# A minibinder for an ANTAR domain-containing protein from Caballeronia

A cysteine sits in a largely nonpolar patch on the helical surface of this target, an ANTAR domain-containing protein from Caballeronia. Serines line one side of it, and charged residues lie farther out. The binder, 93 residues long, faces this site with helices 1, 4 and 5.

Target sequence: MTTNEHELLQGSSTDHRIADCHRMIEAQSERLAKAIFSGADPTQARVVLYCLKGSLSALEASKAAIALDVRASIHQSLFGTPNKSKTK

Starting binder: SDADRLVEVLKTVAREFFSPETAERLARIIDEARRESDDPIEVLESIASRLKEEGERDLAIELAALGAGILKVLGRPPEANIVARQLAEFLQQ

Structure prediction before any mutation:
């Protein structure tokens, strides 16, 4: 496994969470539809659906931020500044 | 309050998408964090910290993503962006 593959695997882990969020959105869309057709109050199901879509947006933004940090780390490696910190 | 709305939605999602045992455990952690702060950001940080201490990294990440989504729905994009940045740092571990 090369350094580039490790960086891709980090992106792949985020892609896995994005896929999980899509599955949750699909499941929640079905719950909302069932509430509407059964005459149940759809309010909470609709709120949850909107929040899951917001979560997806946050995960996508985090993926973009990870890509930026990878570029910064490559730049630092080329200029010999080794302590990337343990802020993680 | 926004912290109460956050807690309500987090608990609802937990009940819908996790096992009953996990959802009940999350509810206790969420309630403990809520009692410590009225600030939704601090509540989310406390939840994530408690879950990390228990070895539940994946749950901590999922609740942070949900928290960011909830903040956007509540009309608080700057706070959602703060949580999204923290989430990015979390995912890089």
């Amino acid at each position: 496994m090369t350094t580039n593959e490790h960086e891709l695997l980090q992106g792949s882990s985020t892609d896995h969470r994005i896929a999980d969020c899509h599955r949750m959105i699909e499941a929640q869309s079905e719950r909302l539809a069932k509430a509407i057709f059964s005459g149940a109050d759809p309010t909470q199901a609709r709120v949850v659906l909107y929040c899951l879509k917001g979560s997806l947006s946050a995960l996508e933004a985090s993926k973009a931020a990870i890509a930026l940090d990878v570029r910064a780390s490559i730049h630092q490696s080329l200029f010999g500044t080794p302590n990337k910190s343990k802020t993680k | 309050s926004d912290a109460d709305r956050l807690v309500e939605v987090l608990k609802t999602v937990a009940r819908e998408f996790f096992s009953p045992e996990t959802a009940e455990r999350l509810a206790r952690i969420i309630d403990e964090a809520r009692r410590e702060s009225d600030d939704p950001i601090e509540v989310l940080e406390s939840i994530a910290s408690r879950l990390k201490e228990e070895g539940e990294r994946d749950l901590a990440i999922e609740l942070a993503a949900l928290g960011a989504g909830i903040l956007k729905v509540l009309g608080r994009p700057p706070e959602a962006n703060i949580v999204a940045r923290q989430l990015a740092e979390f995912l890089q571990q």

All structures are predicted, and every binding outcome is computed from their interfaces rather than measured. Each mutant is built on the baseline, the best design up to that point, and its substitutions carry forward only if it becomes the new baseline.

## The cysteine patch and helix 1

The binder with G to N at position 69 is a weaker predicted hit than the baseline. Binder G69, on helix 4, only grazes target C51, G54 and S55, and the mutant has no reliable placement on the target. The helices may approach too closely here to admit an amide side chain.

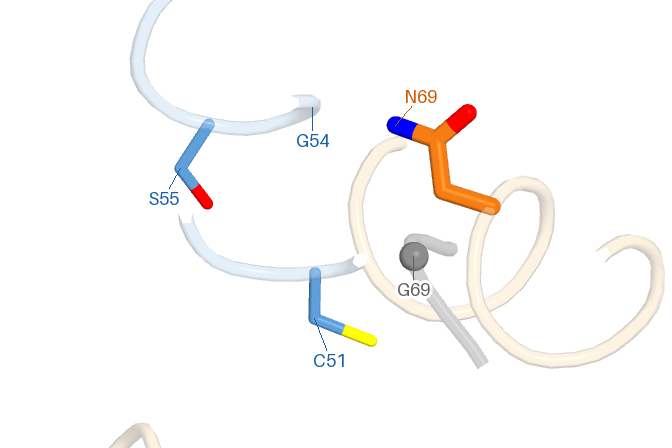
G to N at binder position 69 beside target C51, G54 and S55, with the old side chain gray, the new one orange and target residues blue. The close-ups each come from a single predicted structure, whose polar contacts are dashed; some don't hold up in repeat predictions, and the text doesn't count them.

The next mutant combines F to R at position 17 with L to E at position 74, and predicted binding worsens. Binder F17 rests against target M24, R31 and L52, while binder L74 has no consistent partner. The complex becomes uncertain. Arginine could be repelled by target R31, but either substitution may be responsible.

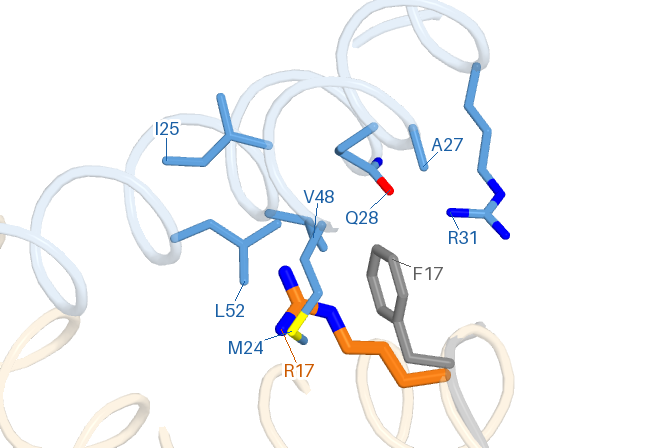
F to R at binder position 17, overlaid on the baseline pose near target M24, R31 and L52.

If F to E at position 17 is applied alone, binding is expected to go down. Glutamate could in principle pair with target R31, yet no dependable complex emerges. A charge is probably a poor replacement for the ring that covers nonpolar target M24 and L52.

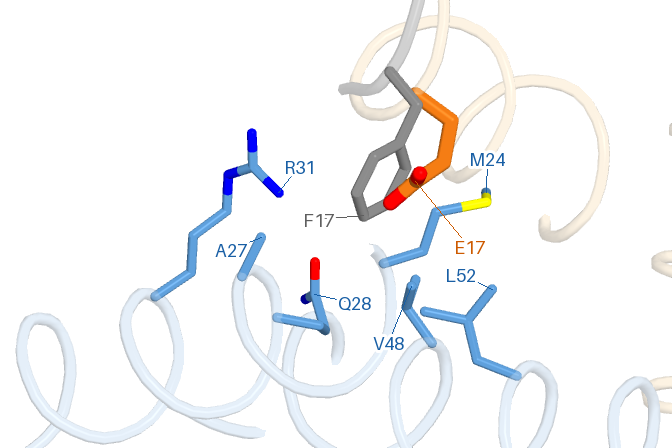
F to E at binder position 17, overlaid on the baseline pose near target M24, R31 and L52.

With V to Y at position 13 and A to Q at position 88, the binder is a weaker hit in the prediction. Binder V13 lies against target V48, and binder A88 against target S62. Both replacements are larger and more polar, so either might crowd its partner, but the mutant's pose is too uncertain to tell.

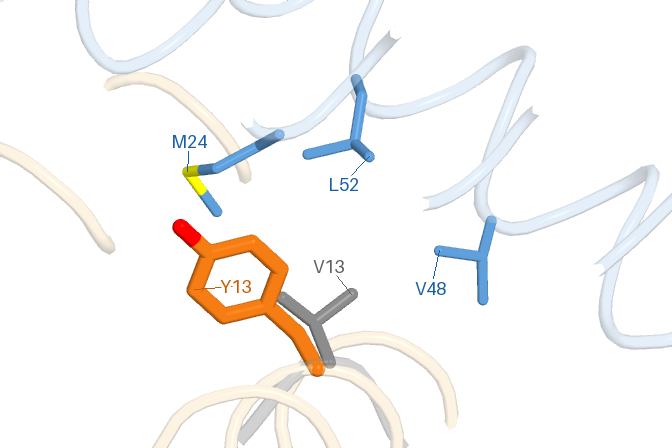
V to Y at binder position 13, overlaid on the baseline pose near target M24, V48 and L52.

For F to L at position 17 together with K to R at position 72, modelled binding worsens. In the baseline, binder F17 meets target M24, R31 and L52, and binder K72 hydrogen-bonds to target S57. Both substitutions keep their chemical class, yet the mutant finds no settled pose. The contacts do not show which one matters.

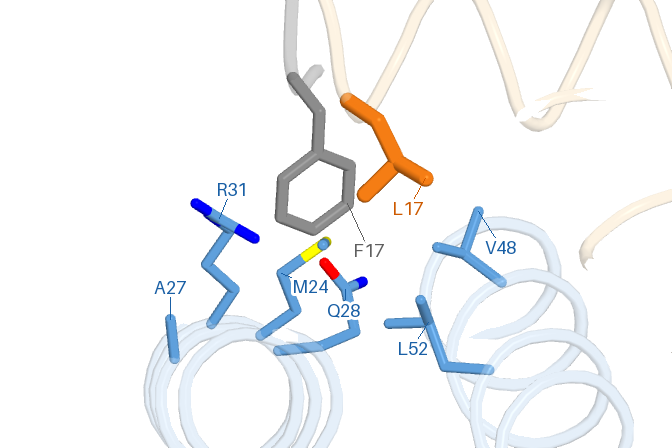
F to L at binder position 17, with target M24, R31, V48 and L52.

## Along helix 4

Applying I to W at position 61 lowers predicted binding. Binder I61 leans on target R17, whose side chain offers a nonpolar stem as well as a charge. Tryptophan often stacks with arginine, but here it leaves the complex ill-defined, possibly because the ring is too large.

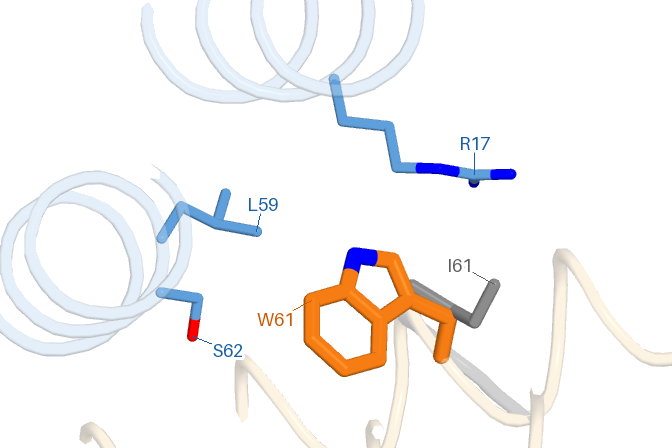
I to W at binder position 61, overlaid on the baseline pose near target R17, L59 and S62.

G to L at position 69 gives a weaker predicted hit. The light contact of binder G69 with target C51, G54 and S55 gives way to an unreliable model. Since both polar asparagine and nonpolar leucine lose here, lack of room is a likelier cause than polarity.

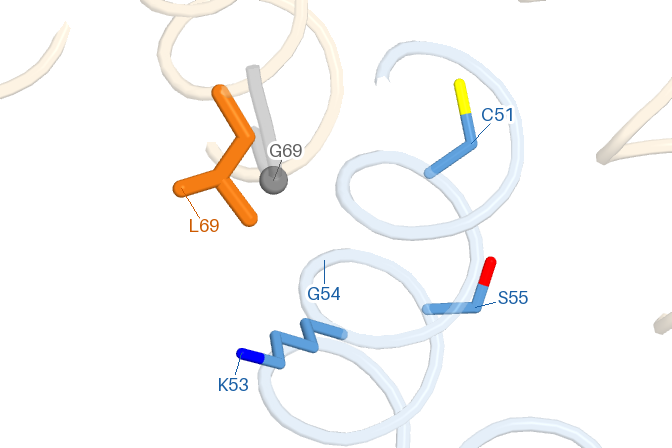
G to L at binder position 69, with target C51, G54 and S55.

The substitution V to P at position 73 worsens computed binding. Binder V73 nestles against target Y50 and C51, whereas the proline mutant cannot be placed with confidence. Proline lacks the backbone NH that a helix uses for hydrogen bonding, so it may distort this end of helix 4.

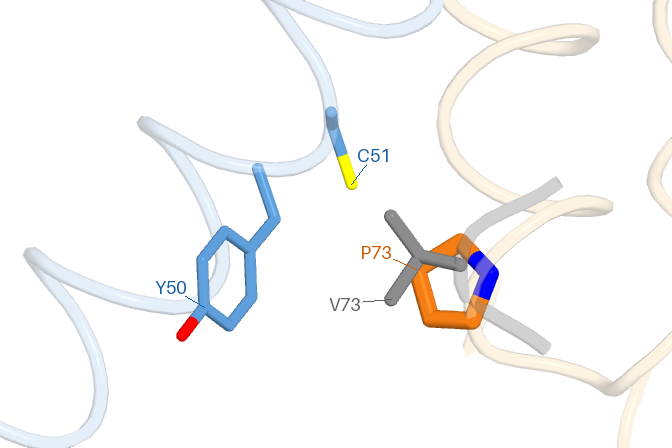
V to P at binder position 73, with target Y50 and C51.

If A to S at position 65 is introduced, binding is predicted to fall. Binder A65 touches target L59 and makes a backbone hydrogen bond to target S55. With serine the pose is in doubt. Its hydroxyl may be unwelcome beside the leucine, and serine also supports a helix less well than alanine.

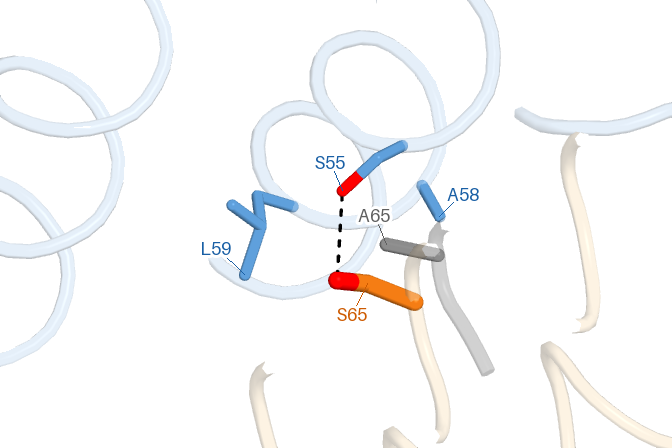
A to S at binder position 65, with target S55, A58 and L59.

The binder with G to A at position 69 and I to V at position 70 is a weaker modelled hit. Binder G69 skims target C51, G54 and S55, and binder I70 presses on that cysteine. No trustworthy pose results. Even a methyl may crowd position 69, or the shorter valine may loosen the packing. The starting design remains the baseline.

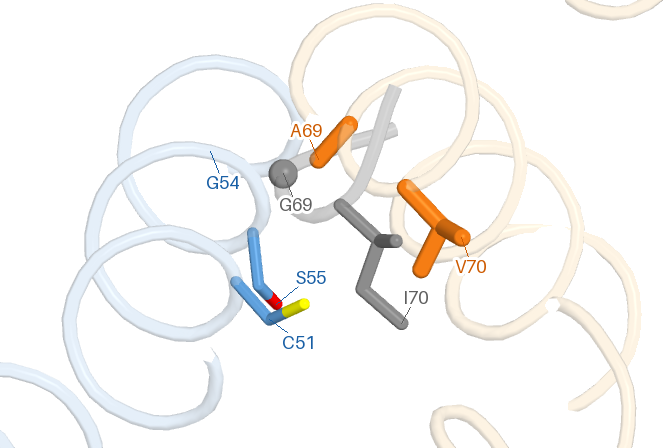
G to A at binder position 69 and I to V at position 70, with target C51, G54 and S55.

## The charged edges and neighboring packing

The next mutant pairs E to D at position 62 with Q to R at position 92, and predicted binding improves greatly. Binder E62 has no lasting target contact, but the shorter D62 forms a salt bridge with target R17. On helix 5, binder Q92 touches target I66 and hydrogen-bonds to target D69, while R92 makes a salt bridge to that aspartate.

Matching charges at two separate spots plausibly anchors the binder, although neither substitution can be credited alone. This mutant becomes the baseline.

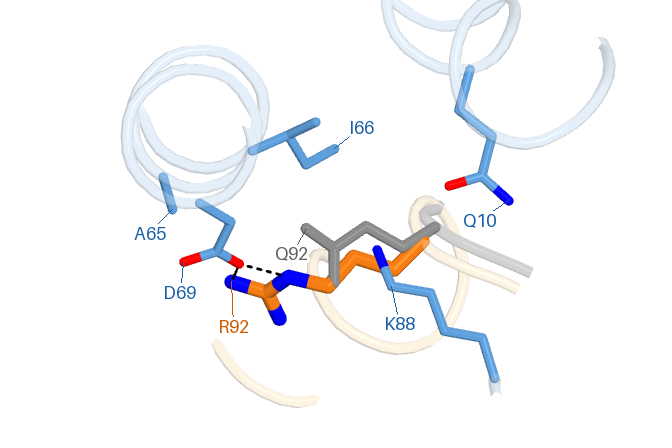
Q to R at binder position 92, with target Q10, I66 and D69.

If V to I at position 73 and L to N at position 87 are applied, binding is expected to drop. Binder I73 keeps valine's contacts with target Y50 and C51. Binder L87 covers target A58 and L59, but N87 only brushes target L59 and S62. Helix 1 also shifts its contacts, with binder E16 no longer resting on target R31. Lost nonpolar packing at position 87 is a likely contributor, though it is not isolated.

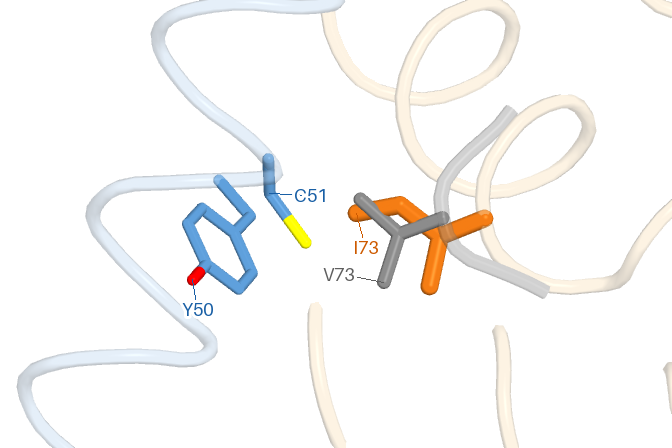
V to I at binder position 73, with target Y50 and C51.

With I to L at position 70 and R to Y at position 92, the binder is a far weaker predicted hit. In the baseline, binder I70 contacts target C51 and binder R92 pairs with target D69. The mutant has no convincing pose. Tyrosine cannot form that salt bridge, and leucine's different branching may also fit the cysteine poorly.

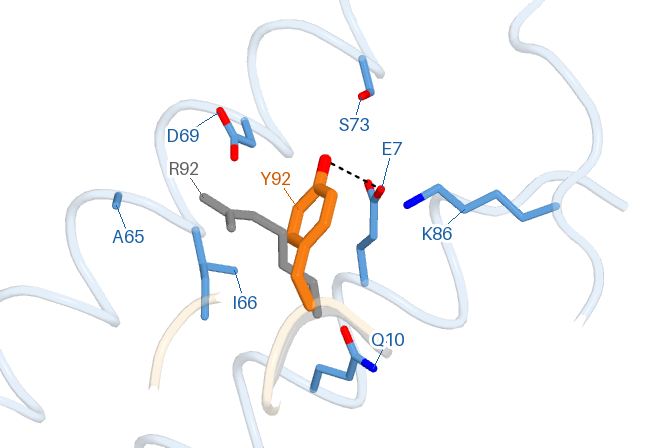
R to Y at binder position 92, with target Q10, I66 and D69.

For A to L at position 65 combined with V to Y at position 73, computed binding worsens. Binder L65 keeps the backbone bond to target S55 and the contact with L59, and now also leans on the serine. Binder Y73 reaches target V47 as well as Y50 and C51. Meanwhile, binder L87 loses target A58 and L59, suggesting that added bulk on helix 4 displaces helix 5.

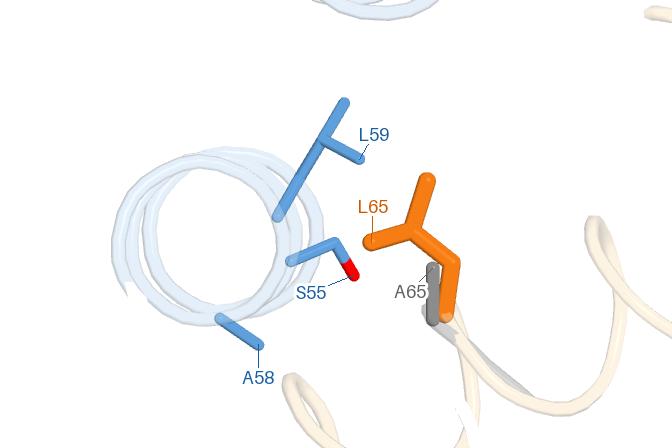
A to L at binder position 65, with target S55, A58 and L59.

## Nonpolar contacts of helices 1 and 5

Applying V to A at position 9 sharply lowers predicted binding. Binder V9 sits against target C51, and with alanine the binder's placement becomes uncertain. That contact hardly explains so large a change, and the valine may also support the binder's own fold.

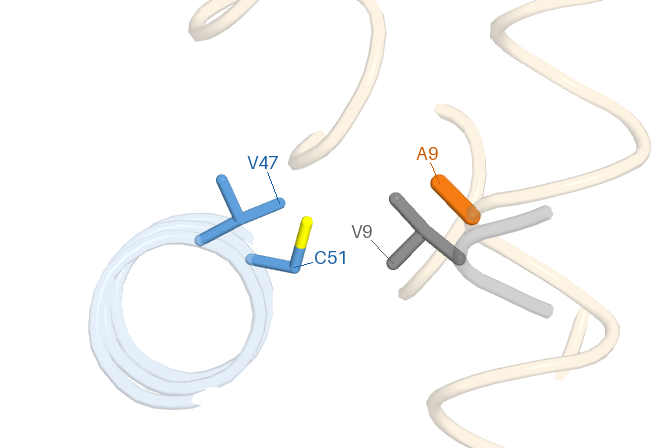
V to A at binder position 9, with target V47 and C51.

The binder with F to L at position 17 alone is a stronger predicted hit and becomes the baseline. Binder F17 contacts target M24, A27 and L52, whereas L17 contacts V48 and L52. Binder T12 now meets target Q44, and binder V13 meets target V48 and C51. Binder V9 eases away from the cysteine, binder E16 stops resting on target R31, and binder R57 is no longer close to the like-charged target R17.

The smaller, still nonpolar side chain seems to let helix 1 settle differently. The earlier mutant with this leucine also had K to R at position 72 and lacked binder D62 and R92, and either difference could explain its loss.

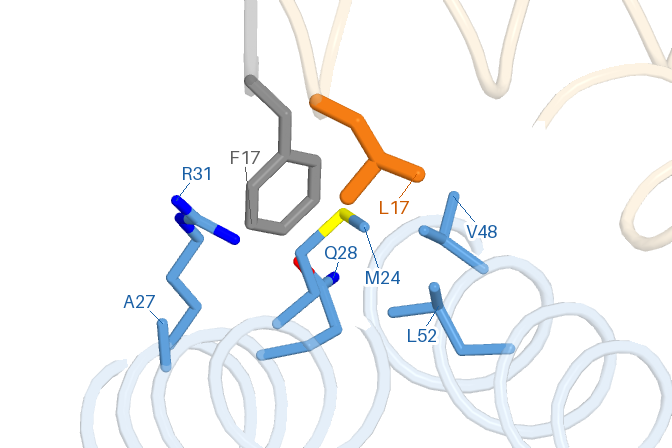
F to L at binder position 17, with target M24, A27, V48 and L52.

The pairing of V to I at position 9 with L to M at position 87 worsens modelled binding. Binder I9, like the valine in this baseline, only grazes target C51. Binder M87 keeps leucine's contacts with target A58 and S62 and adds L59. These contacts do not account for the decline.

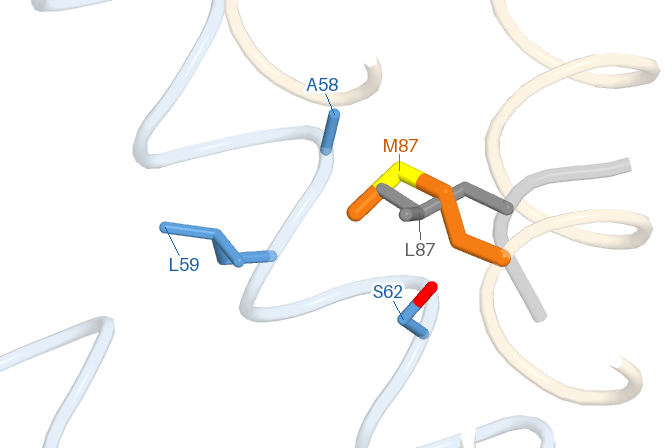
L to M at binder position 87, with target A58, L59 and S62.

If R to H at position 85 and L to A at position 87 are applied, binding is predicted to fall steeply. Neither arginine nor histidine at binder position 85 engages the target consistently. Binder L87 lies on target A58 and S62, while A87 scarcely reaches the serine. A gap beneath helix 5 is a plausible cause, though an indirect effect of the histidine remains possible.

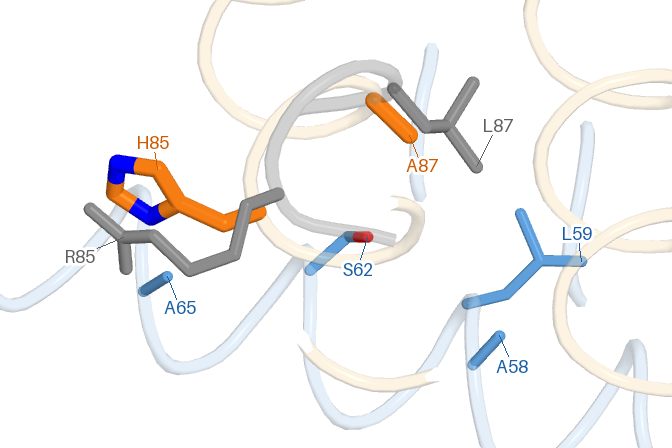
L to A at binder position 87 and R to H at position 85, with target A58, L59 and S62.

## The whole interface

The best design carries F to L at position 17, E to D at position 62 and Q to R at position 92. Its interface is confidently modelled, and its predicted binding is far better than that of the starting binder.

Final binder: SDADRLVEVLKTVARELFSPETAERLARIIDEARRESDDPIEVLESIASRLKEEGERDLAIDLAALGAGILKVLGRPPEANIVARQLAEFLRQ

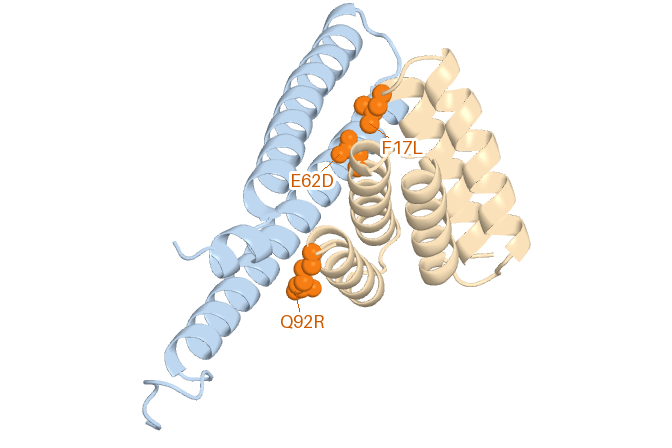
The final complex, with the target pale blue, the binder pale orange and side chains that differ from the start as orange spheres.

The predictions favor a close-fitting nonpolar center flanked by complementary charges. Binder V13, L17, L66, I70 and V73 cover the patch formed by target V48, Y50, C51 and L52, with valine retained at position 9. Small binder residues G69 and A65 suit the approach to target S55. On helix 5, leucine at position 87 is the preferred cover for target A58 and S62, although every alternative came with a second substitution.

At the edges, the models favor acidic binder D58 and D62 facing target R17, with binder I61 alongside, and basic binder R92 facing target D69. They disfavor a charge at binder position 17, added bulk at 61 or 69, serine at 65, proline at 73, and small side chains at 9 or, less certainly, 87.